# Substitutions in a minibinder against a DUF123 domain-containing protein

The target is a DUF123 domain-containing protein from the TACK group.

Target sequence: MKNMDASAVSGLSAGGVYILMLFLSKEVELTIGKLGKQRFSRGYYMYTGSALGKGATSLKHRIARHLRKEKRLFWHIDYFLADENVSVEAVIVAQTSKRLECNVNSHIKNMSAAKVLVNGFGASDCAKNCGSHLLYFPEIEDADCLVRGLVEYLNSVGNVCVVVVD

Starting binder: QRRRIRIIEINRDENGTYAVSVRDANNPDDTATYGEPISREELAKFLADAFPALRRGRDPLAALARVRRQ

Folding the sequences together gives this model.
Amino acid sequence: MKNMDASAVSGLSAGGVYILMLFLSKEVELTIGKLGKQRFSRGYYMYTGSALGKGATSLKHRIARHLRKEKRLFWHIDYFLADENVSVEAVIVAQTSKRLECNVNSHIKNMSAAKVLVNGFGASDCAKNCGSHLLYFPEIEDADCLVRGLVEYLNSVGNVCVVVVD
Amino acid sequence: QRRRIRIIEINRDENGTYAVSVRDANNPDDTATYGEPISREELAKFLADAFPALRRGRDPLAALARVRRQ
Repeated sequence: MKNMDASAVSGLSAGGVYILMLFLSKEVELTIGKLGKQRFSRGYYMYTGSALGKGATSLKHRIARHLRKEKRLFWHIDYFLADENVSVEAVIVAQTSKRLECNVNSHIKNMSAAKVLVNGFGASDCAKNCGSHLLYFPEIEDADCLVRGLVEYLNSVGNVCVVVVD
Repeated sequence: QRRRIRIIEINRDENGTYAVSVRDANNPDDTATYGEPISREELAKFLADAFPALRRGRDPLAALARVRRQ
């Protein structure tokens, strides 16, 4: 598979907060770095992250990295995304200079019947005790309604882009 | 089958209306844009109809045209 570079998302020039809309096609057991072996149910997940830096820590480079399969595993999300049964369905982005990752994650958690399957996922430097930045939605068979709700919310945060992966 | 990445850009203005464009990330000259900002209700209709169609690889211009025919 050809590595996706940052040119595919070049319109994302500022920093921001982003949500990966993910689908897991079957139940799997994965080792998630130091969190060890974890079990994940089939279905839809949303992972909230942010990238407020420049260069390799910029929004466009971070998103391009998440969409790429060939990479060194570093963050918890890397271990999840590396599984062949996990697909990135869309990336929803709000361009902002503000550190809103935890606020956005909390909003998403309250939008629907979200569950936390892996406590501490993606939250190692979270001062607000968010619990997990990877949320599971057992009642959702199609995430399009979640995307619509997110777009409305995120337009209050910044300019919104939805990256649709075919 | 080559992966195709589409980008929906949604910019809310101070009047609470939305400028919407859809572009092909692999061909940035292939862009469909509303000529004027749309309402929140029109945006909801766009996302309800066009977003699922885009996920299935359908024509973004047809999706935008359906919103304006309201």

All structures and binding changes described here are a computational model's predictions, not experimental observations.

## I10F

Problem: Does I10F, an aromatic substitution in the binder's first strand, improve the design?

Solution: The candidate underperforms in silico. F10 keeps the backbone hydrogen bond to target V160 and adds packing against target V160 and V162, but binder N11 and F51 lose contact with target N159 and V164, respectively. The rigid ring may displace its neighbors.

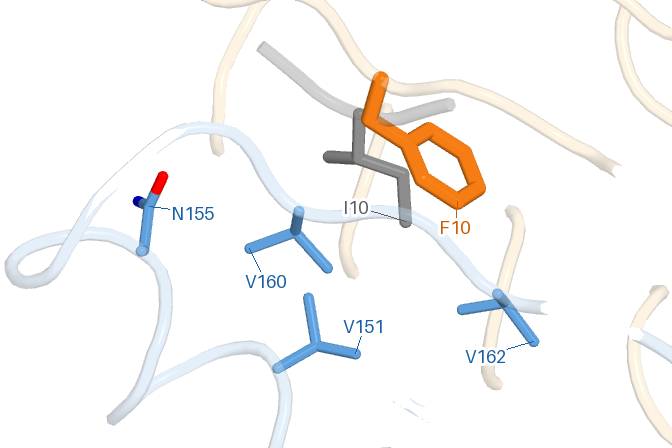
I10F near target V151, N155, V160 and V162, with the old side chain gray, the new one orange and target residues blue. These views use one predicted model apiece and draw its polar contacts as dashes; only those that persist from model to model count as bonds in the text.

## I8L+I10M

Problem: How does I8L+I10M fare, with both strand positions staying hydrophobic?

Solution: It is superior by the score and becomes the parent sequence. Both backbone hydrogen bonds persist. L8 gives up packing against target V162, while M10 settles against target V151 and V160. Flexible methionine may fit this nonpolar patch better than phenylalanine, though neither substitution is tested alone.

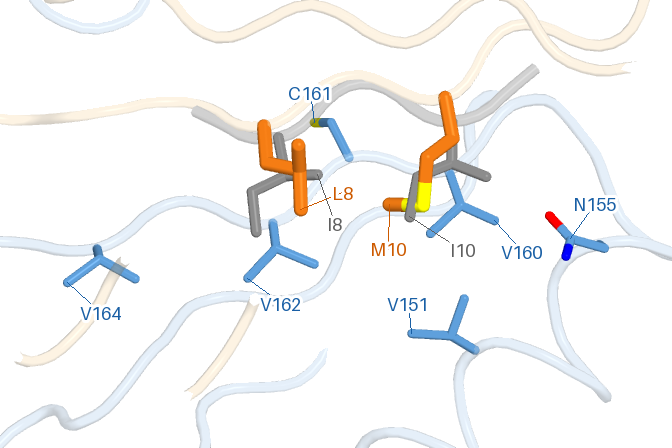
I8L+I10M beside target V151, V160, V162 and V164.

## Q1M+R6Y

Problem: What follows from Q1M+R6Y, at the binder's N-terminus and in its first strand?

Solution: The calculation strongly disfavors it. Position 1 makes no lasting target contact either way, and Y6 retains the backbone hydrogen bond to target V164. Binder I7 shifts from target C161 to A8, which hardly explains so large a drop.

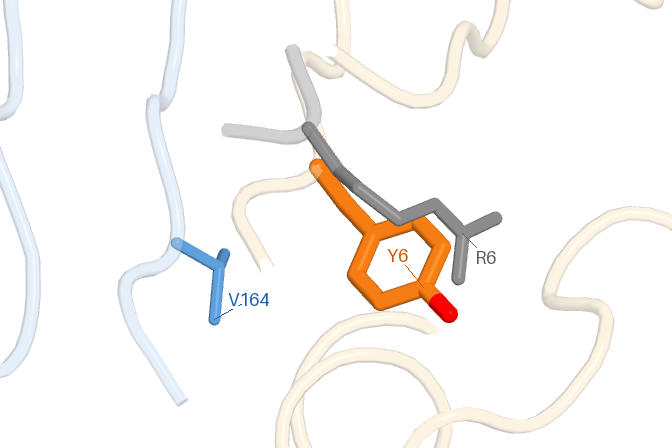
R6Y beside target V164.

## L8H+N11Y

Problem: Does the strand benefit from the polar rings of L8H+N11Y?

Solution: This candidate is far inferior by the score. In the parent sequence, L8 pairs with the backbone of target V162 and N11 hydrogen-bonds to target N159; now the binder cannot be placed reliably. Histidine may be too polar beside the target's valines, but tyrosine could share the blame.

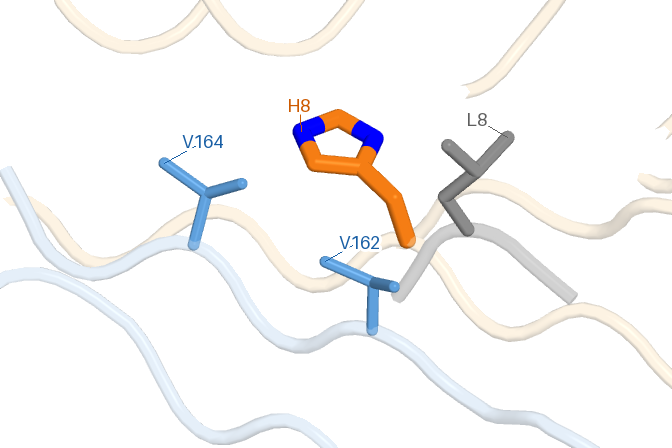
L8H with target V162 and V164.

## R6V+E9M

Problem: What if R6V+E9M makes two charged strand residues nonpolar?

Solution: The pair is disfavored by the calculation. V6 preserves the backbone bond to target V164, and M9 lies against target C161 as glutamate does. Neither adds a contact, while binder R3 and I7 lose their packing against target V165 and C161, respectively.

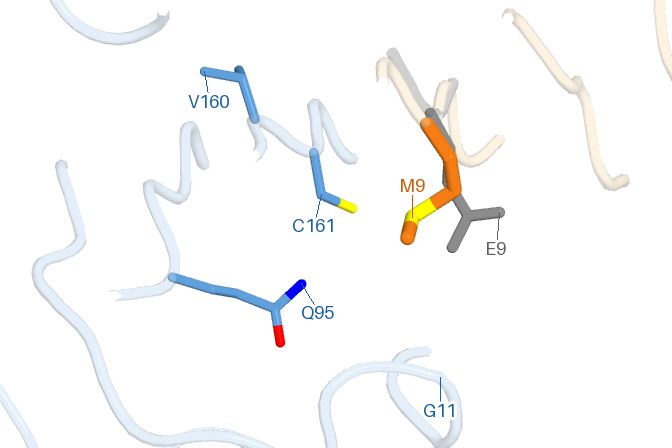
E9M among target G11, Q95, V160 and C161.

## R4N+R12K+R56A

Problem: How does the binder respond to R4N+R12K+R56A, which replaces arginines in its opening loop, strand and helix?

Solution: It underperforms in silico. N4 keeps its contacts with target D166 and adds a hydrogen bond, and K12 still bonds through its backbone to target N159. A56 loses a glancing contact with target D144. Reduced positive charge near these aspartates may be the cost.

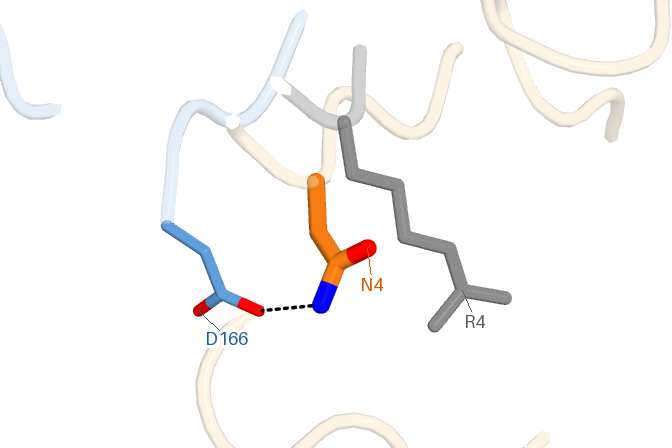
R4N next to target D166.

## E9K+L43F

Problem: What comes of E9K+L43F, a charge reversal in the strand and a ring in the helix?

Solution: The result is much inferior by the score. K9 adds a hydrogen bond to the backbone of target G11, and F43 reaches target V160, whereas leucine only grazes target N155. However, binder M10 loses target V151, and binder R3 and I7 also lose packing. The new contacts may come at the expense of better ones.

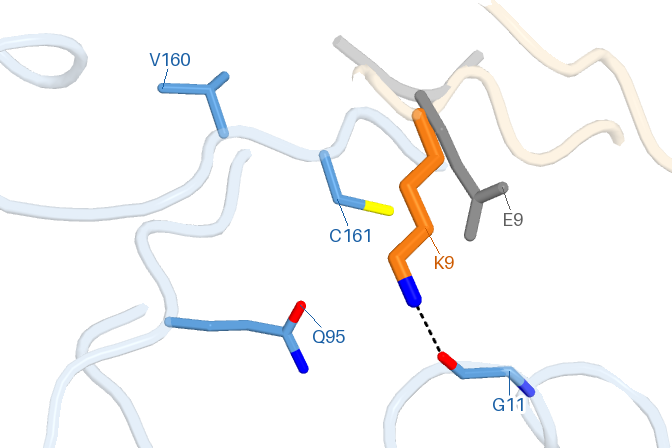
E9K with target G11, Q95, V160 and C161.

## Y18F+L54I+R55K

Problem: Do the conservative substitutions Y18F+L54I+R55K, in the second strand and the helix, help?

Solution: No, the calculation disfavors them. F18 and I54 maintain packing against target N155 and V164, respectively. K55 keeps the salt bridge to target D144 but trades target E89 for D142. Lysine may span this acidic cluster less well than arginine, although its effect is not isolated.

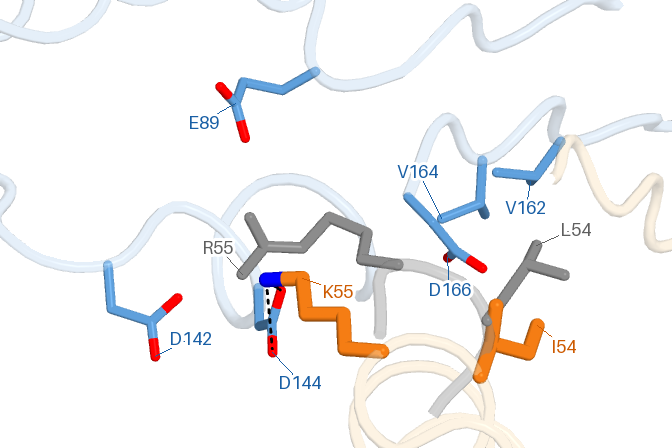
L54I+R55K near target E89, D142, D144 and V164.

## L43R

Problem: What does L43R do by placing a charge early in the helix?

Solution: It underperforms badly in silico. L43 only brushes target N155, yet with arginine no dependable binding arrangement emerges. That faint contact does not explain the loss; leucine may support the binder's own fold or shield nearby nonpolar surface.

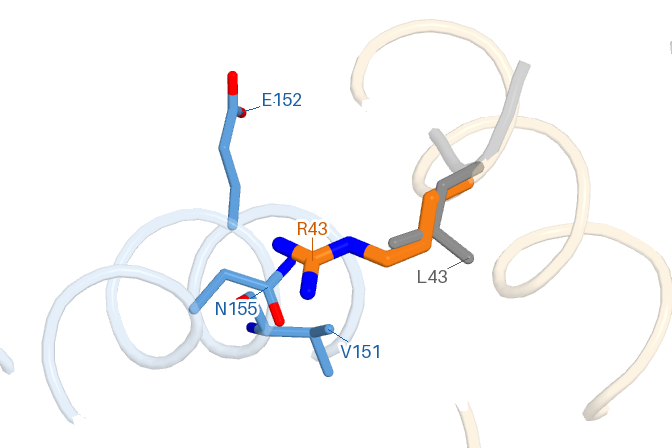
L43R laid onto the pose of the parent sequence, near target V151, E152 and N155.

## R55Q

Problem: How does R55Q, polar but neutral, fare late in the helix?

Solution: It is heavily disfavored by the calculation. Glutamine cannot form arginine's salt bridges to target E89 and D144, and the binder's placement becomes uncertain. This lone substitution suggests that the charge pairing anchors the helix.

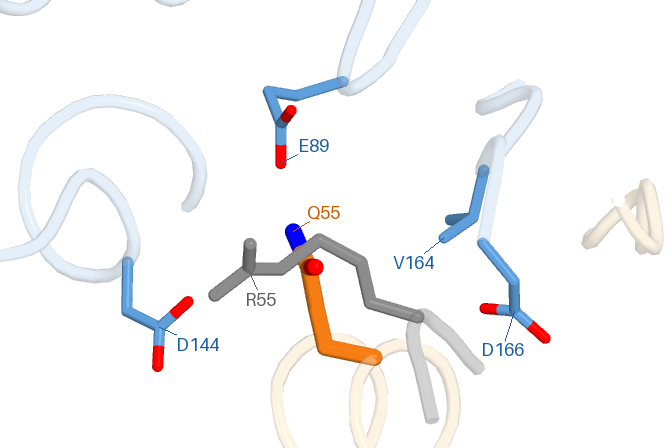
R55Q with target E89, D144, V164 and D166.

## R12Q

Problem: Does the same exchange in the first strand, R12Q, make a difference?

Solution: The candidate is about level by the score, and the parent sequence stays. Position 12 bonds to target N159 through its backbone in both, which plausibly makes the side chain less important.

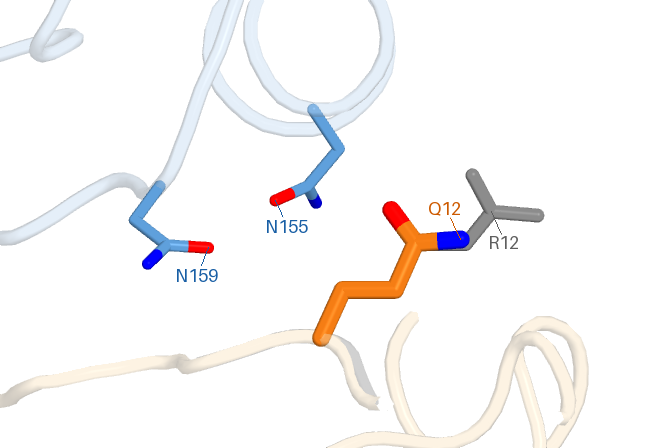
R12Q beside target N155 and N159.

## L47A

Problem: What happens when L47A shortens a side chain in the middle of the helix?

Solution: It outperforms the parent sequence in silico and is carried forward. L47 touches target R148 and V151, whereas A47 keeps only V151. Binder A44 gains target E152, while binder M10 loses target V151. A smaller residue may let the binder's helix sit more comfortably against the target's.

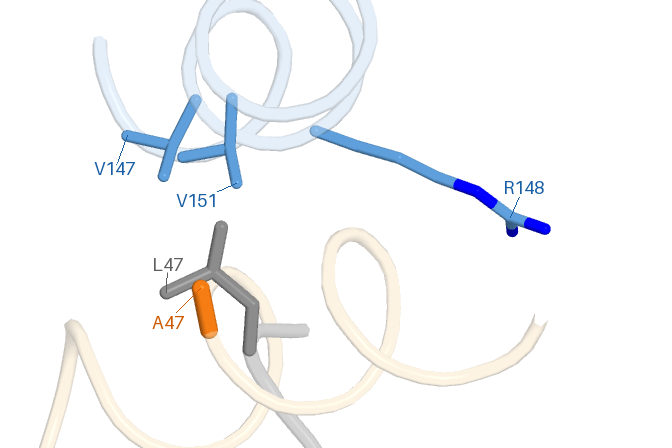
L47A facing target V147, R148 and V151.

## E42L+A44T+K45D

Problem: How does E42L+A44T+K45D, clustered early in the helix, compare?

Solution: The calculation favors it, making it the new parent sequence. Position 42 has no stable target contact before or after. T44 keeps packing against target R148 and E152 but leaves V151. D45 forms a salt bridge with target R148, which lysine merely lies against. Replacing like charges with opposite ones is a plausible cause, though the three substitutions are only tested together.

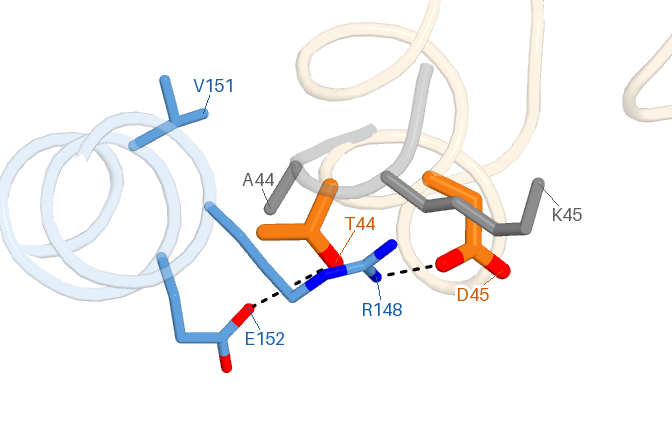
A44T+K45D near target R148, V151 and E152.

## R2E+L54I+R55K

Problem: What results from R2E+L54I+R55K, joining a charge reversal in the opening loop to two helix substitutions?

Solution: It is far inferior by the score. Position 2 remains without a steady partner, and I54 holds target V164 but loses V162. R55 in the parent sequence bridges target E89, D142 and D144; K55 retains only the E89 salt bridge. Its new hydrogen bonds to the target backbone apparently do not compensate.

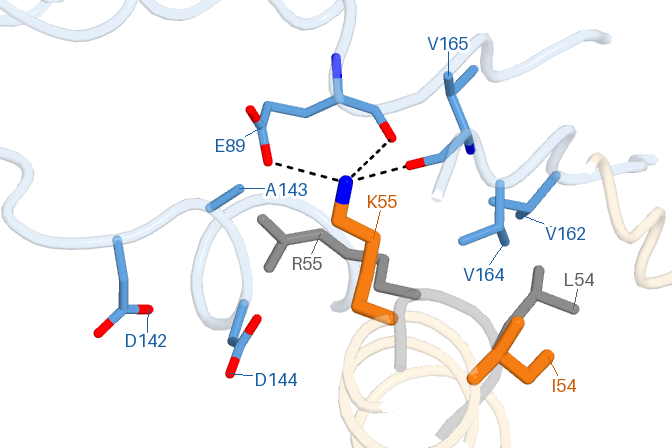
L54I+R55K among target E89, D142, D144, V162 and V164.

## R6W

Problem: Is R6W, a large aromatic substitution in the first strand, an improvement?

Solution: It underperforms by a wide margin in silico. The backbone bond to target V164 survives, but binder I7 and E9 both lose target C161, and I7 also loses target V163. Since every uncharged replacement so far accompanies a loss, arginine's charge near target D166 may matter.

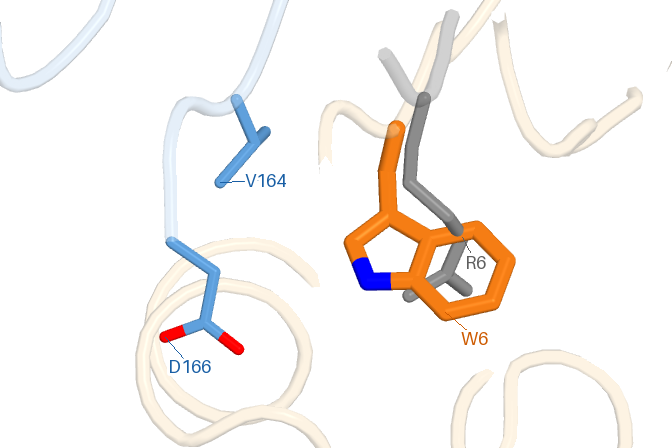
R6W beside target V164 and D166.

## R3P+L43R

Problem: Where does R3P+L43R stand, with a stiffer opening loop and an added helix charge?

Solution: The calculation disfavors it sharply. P3 still rests against target V165, and R43 adds a hydrogen bond to the backbone of target N155, but binder R4 loses its salt bridge to target D166. The earlier result for L43R alone makes that substitution the likelier cause.

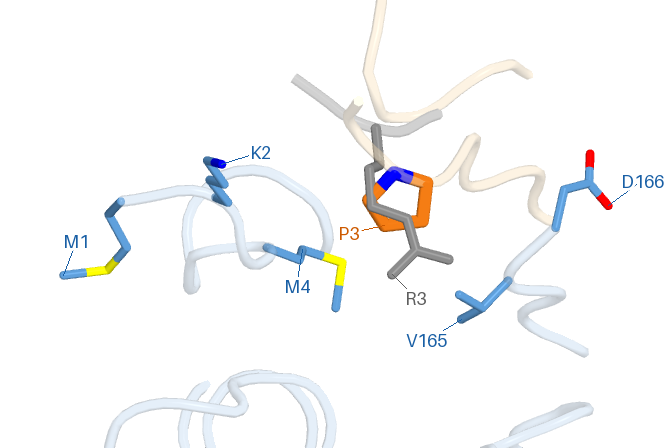
R3P near target M4, V165 and D166.

## R3P+I7V+L54I

Problem: What is the effect of R3P+I7V+L54I, spread across loop, strand and helix?

Solution: This candidate is inferior by the score. P3 gains target M4, but V7 keeps only target V163, losing V9 and C161, and I54 loses target V162. Binder R4 also gives up its salt bridge to target D166. Thinner hydrophobic packing may account for part of the decline.

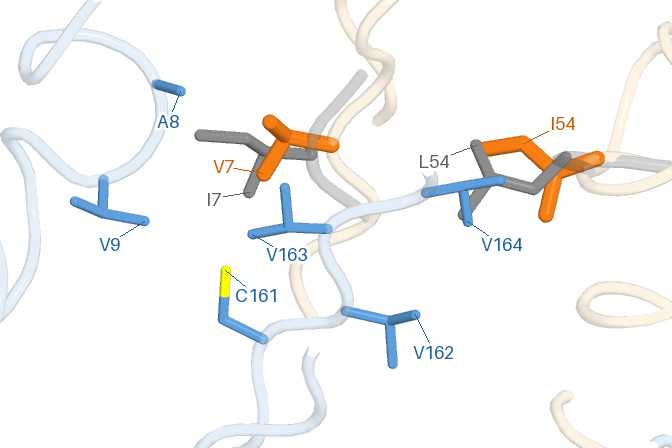
I7V+L54I with target V9, C161, V162, V163 and V164.

## R6F+L54I

Problem: How does R6F+L54I do, pairing a strand aromatic with a β-branched helix residue?

Solution: In silico, it greatly underperforms. F6 maintains the backbone bond to target V164, I54 again loses target V162, and binder Y18 loses its hydrogen bond to target N155. This fits a preference for arginine at position 6, though either substitution could contribute.

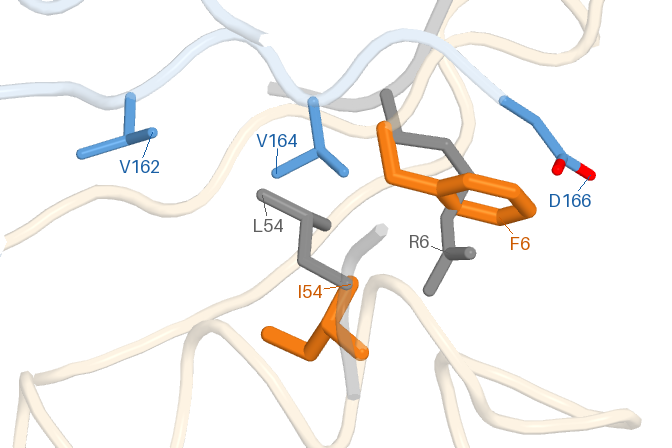
R6F+L54I near target V162, V164 and D166.

## R12P+L43R+R55K

Problem: What does R12P+L43R+R55K bring, with a proline in the strand and two helix substitutions?

Solution: It is strongly disfavored by the calculation. In the parent sequence these positions meet target N159, N155 and the acidic cluster, respectively, but the candidate has no trustworthy bound structure to compare. L43R alone is already damaging in an earlier parent sequence, and proline may also distort the strand.

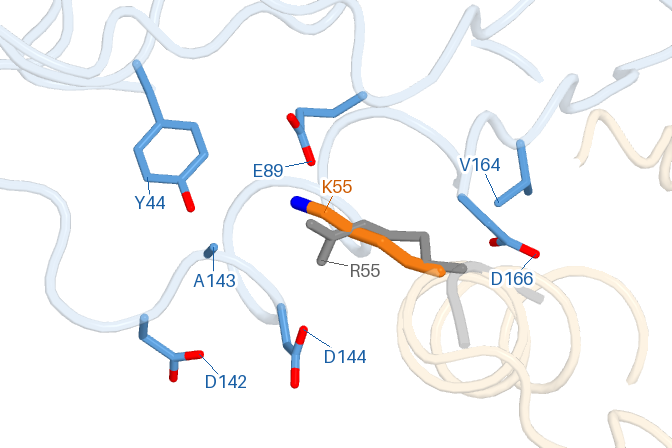
R55K among target E89, D142, D144 and V164.

## The resulting design and what the target wants

The best design carries I8L+I10M+E42L+A44T+K45D+L47A. It is far superior to the starting binder by the score, and its interface is predicted with confidence.

Final binder: QRRRIRILEMNRDENGTYAVSVRDANNPDDTATYGEPISRELLTDFAADAFPALRRGRDPLAALARVRRQ

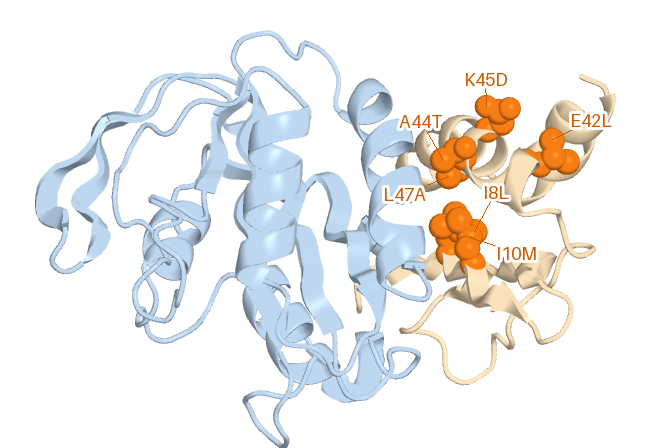
The whole final complex, with the target pale blue, the binder pale orange and side chains that differ from the start as orange spheres.

The predictions favor a binder strand that pairs with the target's C-terminal segment: binder positions 4, 6, 8 and 10 make backbone hydrogen bonds to target D166, V164, V162 and V160, respectively. Along it, they favor arginine at 6 and nonaromatic hydrophobic side chains, as in binder I7, L8 and M10. Position 12 accepts glutamine.

On the binder's helix, the favored pattern is a small residue at 47 against target V151, an acid at 45 opposite target R148, and arginine at 55 among target E89, D142 and D144. Binder F51 and L54 cover the nonpolar surface around target V162. Support for D45 and L54 comes only from combined substitutions, and F51 is never varied.

The predictions argue against tryptophan at binder position 6, phenylalanine at 10, arginine at 43 and glutamine at 55. Other uncharged residues at 6, histidine at 8, isoleucine at 54 and lysine at 55 are also suspect, though they appear only in combinations.